# Mutating a nanobody against the thioesterase YigI

The target is the medium/long-chain acyl-CoA thioesterase YigI from Gammaproteobacteria: MSKLASLGYTLCEDMQGFSAIAGPYYEKTELGVVTRALEITEQHLNPQGVVHGGVSLAMMDFVIYRAIGDELTHDKQFATIQLNTNFLAAVKLGDVVYGRGRIQRSTRSVIFAEGELYTETRSTMQGTGIWKVLGSK

The starting nanobody, numbered sequentially rather than by an antibody scheme, is: EVQLVESGGGLVQAGGSLRLSCAASGFTFPVVASGWYRQAPGKQRVVVASINDKGTTNYPDSVKGRFTISRDNAKNTVYLQMNSLKPEDTAVYYCAKVSLNGLPARLHWGQGTQVTVSS

The predicted pose of the binder on its target:
Amino acid sequence: MSKLASLGYTLCEDMQGFSAIAGPYYEKTELGVVTRALEITEQHLNPQGVVHGGVSLAMMDFVIYRAIGDELTHDKQFATIQLNTNFLAAVKLGDVVYGRGRIQRSTRSVIFAEGELYTETRSTMQGTGIWKVLGSK
Amino acid sequence: EVQLVESGGGLVQAGGSLRLSCAASGFTFPVVASGWYRQAPGKQRVVVASINDKGTTNYPDSVKGRFTISRDNAKNTVYLQMNSLKPEDTAVYYCAKVSLNGLPARLHWGQGTQVTVSS
């Protein structure tokens, strides 16, 4: 049983392709808010044994994208225009990284959104970005 | 420090009404959802109402139509209106909030307020 399963997390839908490689990501809903999570394993490390910065970037993009769907609809497609991030603290082998996102402002064609990644003890990444509404899937 | 303080509990006869309040302070990240849980003796704490930052609400079938969650963002306060109360609603009721970042705690809880419904 994975560490995340024992905490009540379940595998996110559509864990295939790059998301399966960069993840896999898990999720749990509390008060209608979905928290996504990633257990850091050896596959997430660079050659020096440190968590690759791209792991956190991929997770942030995933977390925000799914939060947009949670708040609006999962029936539309959104494309990333911009993702700006601040790396706040190191992530280590064996950590569980949690993430939450929310829409800051939604228009007919453009979504402004933000996210936070964190461990049990500290914030690890702050992110903001812009997504284009593409239309129905 | 995040603080949630519930009030409005008490003893009421079946069929009666109560309104719970939850005053919040100390959040440094946006609150993205608020809710009410209840815990009957010997049971696990379960959700009975939630409201997100868009105003969307959710209720389990056991209380739907009888309980209404609302909020006053200016007062940083969340309410639970409980109508047509039944003895089965007897429990300690807890306010909870979810912020964008879960630090320093994953889910913030109040102290709880006792609701007792007599037949």
């Amino acid at each position: 049983m994975s560490k995340l399963a024992s905490l009540g997390y379940t595998l996110c839908e559509d864990m295939q392709g790059f998301s399966a490689i960069a993840g896999p990501y898990y999720e749990k809903t509390e008060l209608g808010v979905v928290t996504r999570a990633l257990e850091i394993t050896e596959q997430h490390l660079n050659p020096q044994g440190v968590v690759h910065g791209g792991v956190s970037l991929a997770m942030m993009d995933f977390v925000i994208y799914r939060a947009i769907g949670d708040e609006l609809t999962h029936d539309k497609q959104f494309a990333t225009i911009q993702l700006n991030t601040n790396f706040l603290a190191a992530v280590k082998l064996g950590d569980v990284v949690y993430g939450r996102g929310r829409i800051q402002r939604s228009t007919r064609s453009v979504i402004f959104a933000e996210g936070e990644l964190y461990t049990e003890t500290r914030s690890t990444m702050q992110g903001t970005g812009i997504w284009k509404v593409l239309g129905s899937k | 420090e995040v603080q949630l303080v519930e009030s409005g509990g008490g003893l009421v006869q079946a069929g009666g009404s109560l309104r719970l309040s939850c005053a919040a302070s100390g959040f440094t990240f946006p609150v993205v959802a608020s809710g009410w849980y209840r815990q009957a003796p010997g049971k696990q704490r379960v959700v009975v109402a939630s409201i997100n930052d868009k105003g969307t609400t959710n209720y389990p079938d056991s209380v739907k139509g009888r309980f209404t969650i609302s909020r006053d963002n200016a007062k940083n306060t969340v309410y639970l209106q409980m109508n047509s109360l039944k003895p089965e609603d007897t429990a300690v009721y807890y306010c909870a909030k979810v912020s964008l970042n879960g630090l320093p705690a994953r889910l913030h809880w109040g102290q709880g307020t006792q609701v007792t419904v007599s037949s």

All structures and binding effects described here are computed predictions, not measurements.

## K54G, N101E, R106Y and L107G

The predicted effect of K54G, N101E, R106Y and L107G on binding is strongly unfavorable. In the starting design, which remains the baseline, binder K54 in CDR2 rests on target E71, while N101 in CDR3 hydrogen-bonds to target E116 and S123. The variant cannot be placed reliably. A glutamate beside E116 may be repelled, but the mutations are not tested separately.

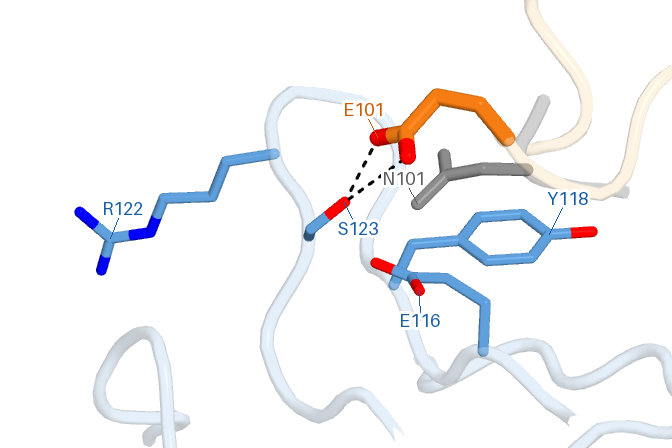
N101E near target E116, Y118, R122 and S123, with the old side chain gray, the new one orange and target residues blue. Only one of the repeated predictions is pictured each time, with dashes for its possible hydrogen bonds; the text counts only contacts that most of the models share.

## V32I

Next comes V32I, and predicted binding improves. This CDR1 side chain lies against target V33 and R102 both before and after, so the added carbon probably fills the same space more fully. The variant becomes the baseline.

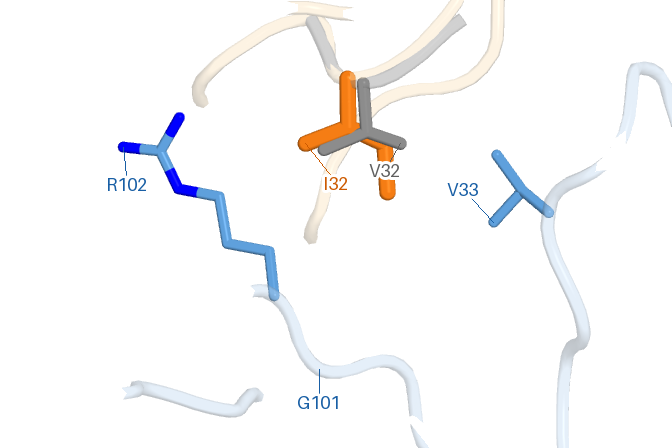
V32I beside target V33, G101 and R102.

## F29H, I32V, N101P and L107I

The computed outcome of F29H, I32V, N101P and L107I is a large loss of binding. No dependable pose emerges. The set undoes the preceding gain, alters residues touching target E116 and E30, and replaces the hydrogen-bonding amide of binder N101 with proline. Any of these may contribute.

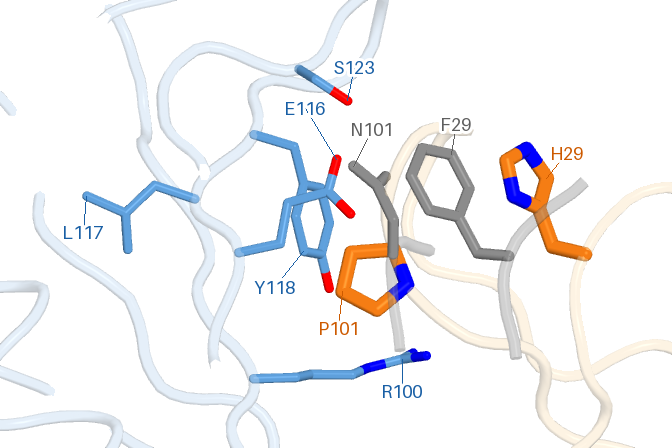
N101P and F29H with target R100, E116, Y118 and S123.

## V98I and L107I

With V98I and L107I, modelled affinity declines relative to the baseline. In CDR3, residue 98 keeps target L31 and V33 but trades R100 for E30, while residue 107 moves from target E30 to L31. Binder F29 and L100 lose target E116, and P30 loses target R102, suggesting that the repacking disturbs other parts of the interface.

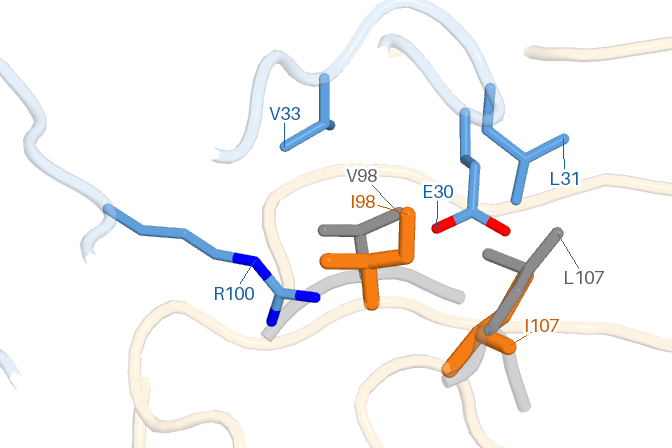
V98I and L107I beside target E30, L31, V33 and R100.

## F29H

The binder bearing F29H is expected to hold the target far less well than the baseline. The CDR1 phenylalanine leans on target E116, whereas the more polar histidine finds no lasting partner. Binder P30 also leaves target R102, and salt bridges from binder D53 and K54 to target R102 and E71 disappear. The phenyl ring may therefore steady both CDR1 and CDR2 in this pose.

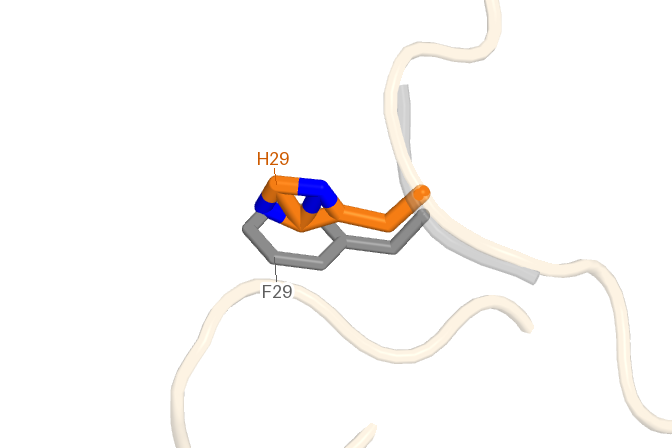
F29H, with the old binder laid onto the new pose and no target residue near enough to draw.

## G102I and L103Q

G102I with L103Q has a strongly unfavorable predicted effect. In the baseline, binder G102 grazes target R100 and Y118, and L103 lies on target T121 and R122. The variant's placement is uncertain, so a stiffened CDR3 turn and lost nonpolar packing are only possible explanations.

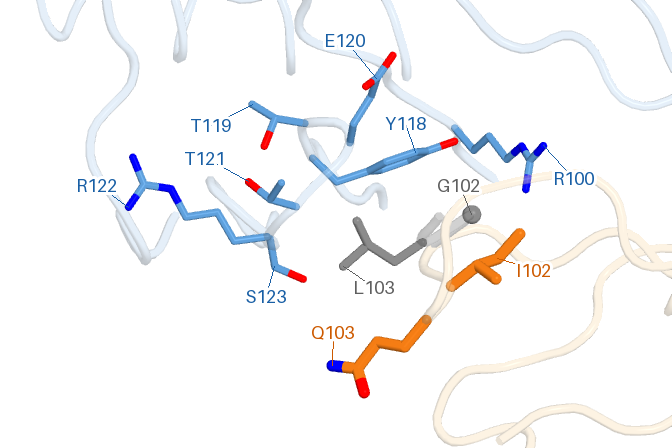
L103Q and G102I laid onto the earlier pose, near target R100, Y118, T121 and R122.

## F29Y, P30K, V98E and S99Y

For F29Y, P30K, V98E and S99Y, predicted binding worsens sharply. No trustworthy complex results. Judging from the old contacts, binder K30 would meet the like charge of target R102, and E98 would bring a carboxylate against nonpolar target L31 and V33, though neither can be singled out.

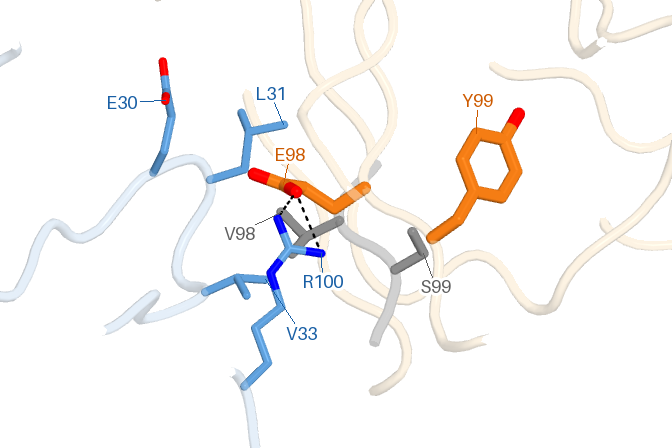
V98E and S99Y with target E30, L31, V33 and R100.

## G102A and P104L

The outcome of G102A and P104L is a large predicted loss of binding. Binder residue 102 still only brushes the target, L104 makes fuller contact with target E120, and L103 loses target T121. These modest changes hardly explain the loss; glycine and proline may matter through loop shape.

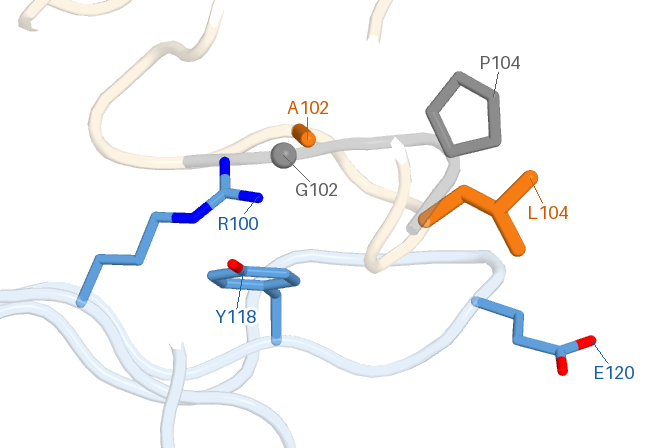
P104L and G102A near target R100, Y118 and E120.

## N101W

In silico, the affinity of the N101W variant falls far below the baseline. Tryptophan spreads over target E114, G115 and E116 but gives up the hydrogen bonds to E116 and S123. Binder F29, P30 and V98 each lose a contact too, as though the large ring props the interface apart.

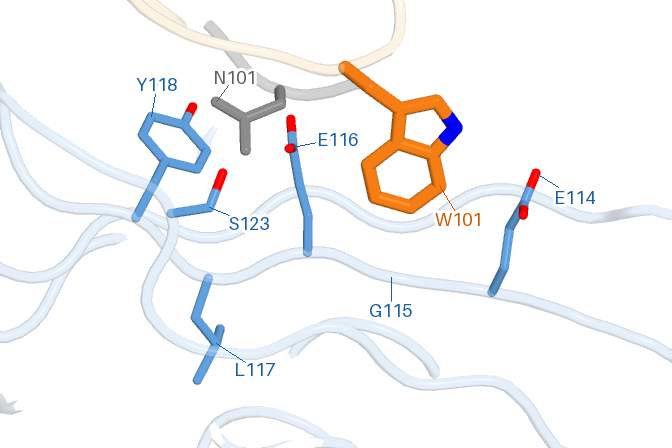
N101W against target E114, G115, E116 and S123.

## S34V, G35I, L100H and L107H

The binder carrying S34V, G35I, L100H and L107H is predicted to bind much worse than the baseline, and its pose is unresolved. Binder L100 had covered target R100, G101, R102, E114 and E116, whose backbone and side-chain carbons may suit leucine better than histidine. Added bulk at binder positions 34 and 35, near target L31, could also interfere.

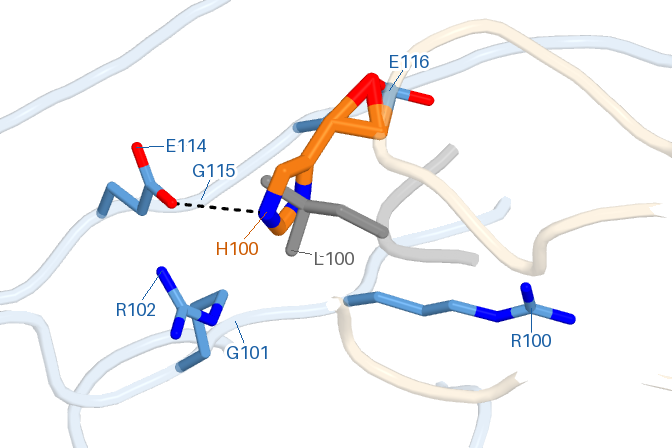
L100H among target R100, G101, R102, E114 and E116.

## N101R and L107I

The modelled effect of N101R with L107I is strongly unfavorable. Arginine forms salt bridges with target E114 and E116, and I107 adds target L31. However, the hydrogen bond to target S123 goes, along with contacts from binder F29, P30 and V98. The new charge pairs apparently do not make up for these losses.

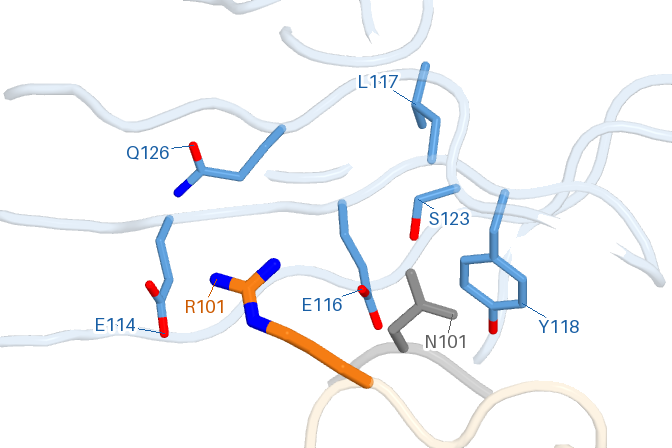
N101R with target E114, E116, Y118 and S123.

## I32L and S99A

With I32L and S99A, predicted binding improves, and both enter the baseline. Binder L32 retains target V33 and R102, and A99 keeps the backbone hydrogen bond to target R100, which needs no serine hydroxyl. Binder A33 gains target L31, while D53 loses its salt bridge to target R102. Better nonpolar fit is plausible, but neither mutation can take sole credit.

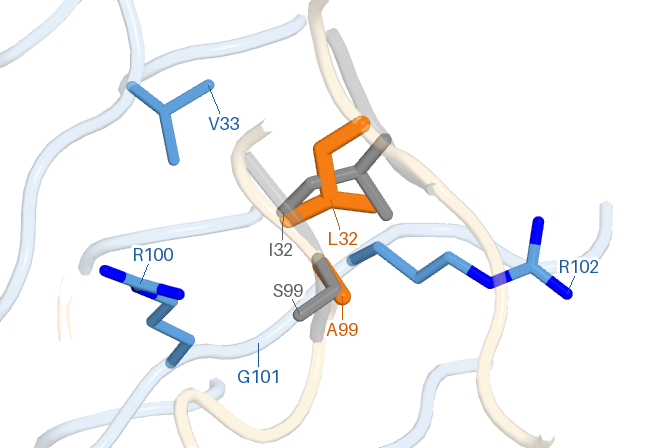
I32L and S99A beside target V33, R100, G101 and R102.

## N101K

The computed result of N101K is a loss of binding. Lysine touches target E116 without forming a salt bridge, and forfeits both the hydrogen bonds to E116 and S123 and the packing on Y118. At this position, the amide's geometry seems more useful than a positive charge.

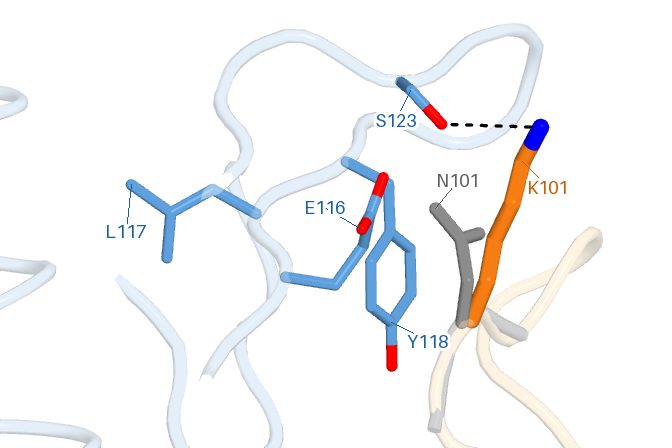
N101K near target E116, Y118 and S123.

## L107I

Modelled affinity with L107I alone drops far below the baseline. Leucine only skims target E30 and L31, whereas isoleucine settles against E30. The pose shifts, and binder F29 loses target E116 while P30 and L32 lose target R102. In this background, a local gain appears to come at the expense of CDR1.

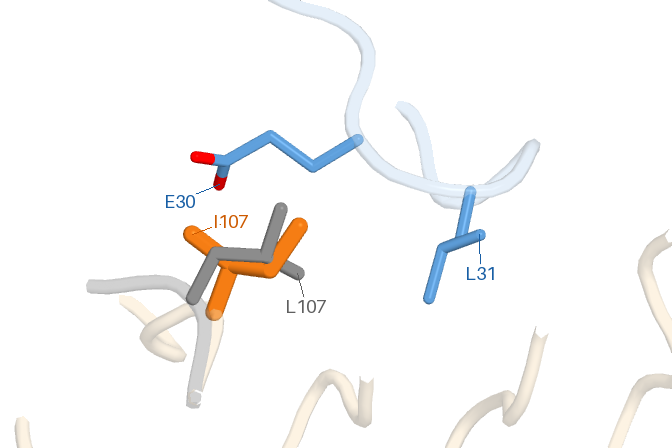
L107I beside target E30 and L31, with the old binder laid onto the new pose.

## L100W and N101L

The binder bearing L100W and N101L is expected to attach far more weakly than the baseline. W100 covers much the same target patch, trading E116 for G115, while the L101 side chain cannot hydrogen-bond to target E116 or S123. Binder F29, P30 and V98 again lose contacts. Extra bulk, lost polarity or both may be responsible.

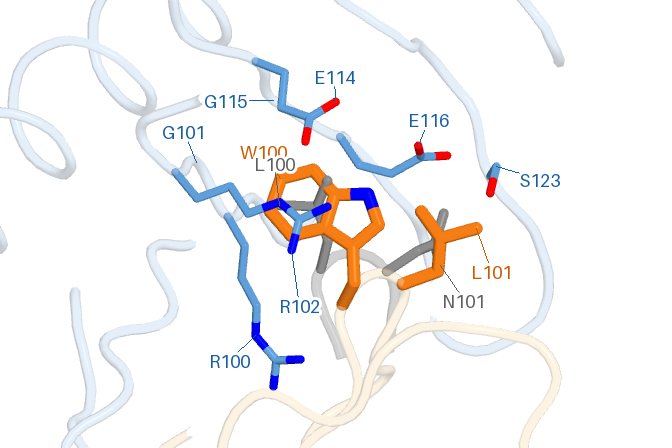
L100W and N101L with target R100, R102, E114, E116 and S123.

## A33V, V98I, P104R and L107I

The predicted effect of A33V, V98I, P104R and L107I is favorable, and all four join the baseline. The pose shifts. Where binder P104 scarcely reached target E120, R104 lies on target E116, Y118 and S123 and forms a salt bridge with E116. Binder V33 keeps target L31, I98 covers target E30, L31 and V33, and I107 meets target E30.

Binder L103 now occupies much of the patch formerly held by L100, and binder Y37 gains a hydrogen bond to the backbone of target L31. Binder F29, P30 and L32 lose contacts, but the new ones seem to compensate. V98I and L107I were unfavorable as a pair, so their effect probably depends on the accompanying residues.

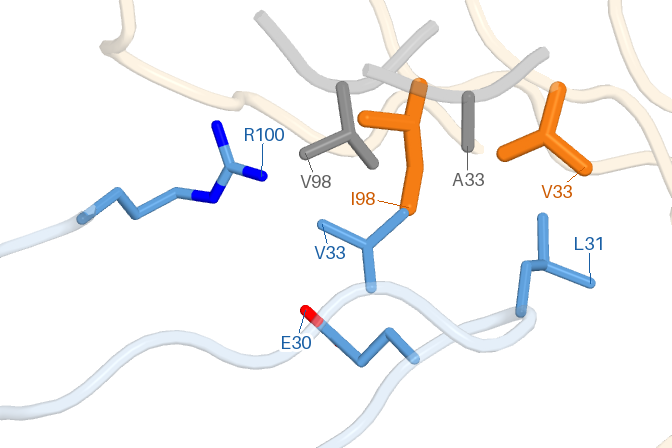
V98I and A33V beside target E30, L31, V33 and R100.

## L103R

For L103R, predicted binding worsens greatly. Leucine spans target R100, R102, E114, G115 and E116, with backbone hydrogen bonds to R100 and E116. Arginine keeps only E116, forming a salt bridge as binder R104 loses its own and moves toward target T121 and R122. The adjacent arginines may compete for one carboxylate.

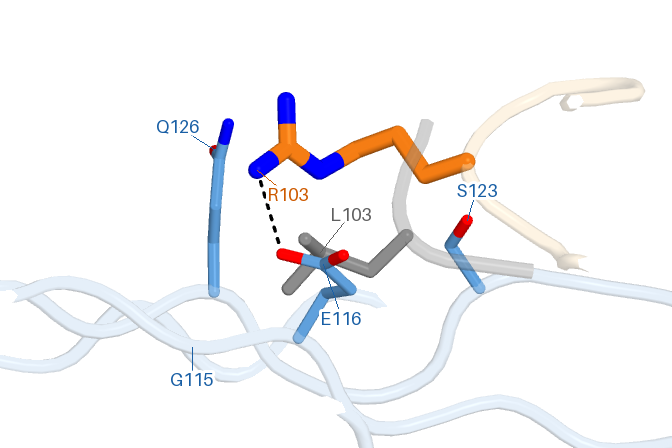
L103R near target G115, E116, S123 and Q126, with the old binder laid onto the new pose.

## What YigI wants from a binder

The best design carries V32L, A33V, V98I, S99A, P104R and L107I, has a confidently modelled interface, and is predicted to bind far better than the start: EVQLVESGGGLVQAGGSLRLSCAASGFTFPVLVSGWYRQAPGKQRVVVASINDKGTTNYPDSVKGRFTISRDNAKNTVYLQMNSLKPEDTAVYYCAKIALNGLRARIHWGQGTQVTVSS

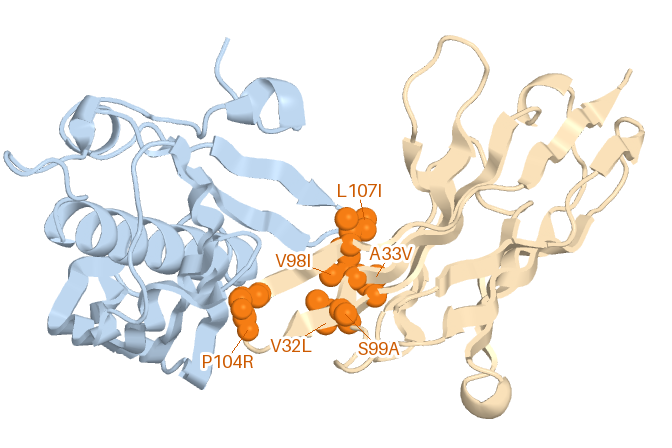
The final complex, with the target pale blue, the binder pale orange and side chains that differ from the start as orange spheres.

The predictions favor nonpolar packing around target E30, L31 and V33, supplied by binder V33, I98 and I107, with framework Y37 adding a hydrogen bond. Across the target strands bearing R100, R102, E114 and E116, they favor a leucine despite the surrounding charges: binder L100 in the earlier pose and L103 in the final one. Beside it, target E116, Y118 and S123 suit one well-placed polar side chain, first binder N101 and later R104. Backbone hydrogen bonds involving binder L103 and A105 complete the site.

The predictions disfavor arginine in place of the central leucine. In the earlier pose, they also disfavor F29H, L107I alone, and every tested variant that replaces binder N101 or G102. A new salt bridge or a larger side chain is best judged by what happens to the rest of the interface.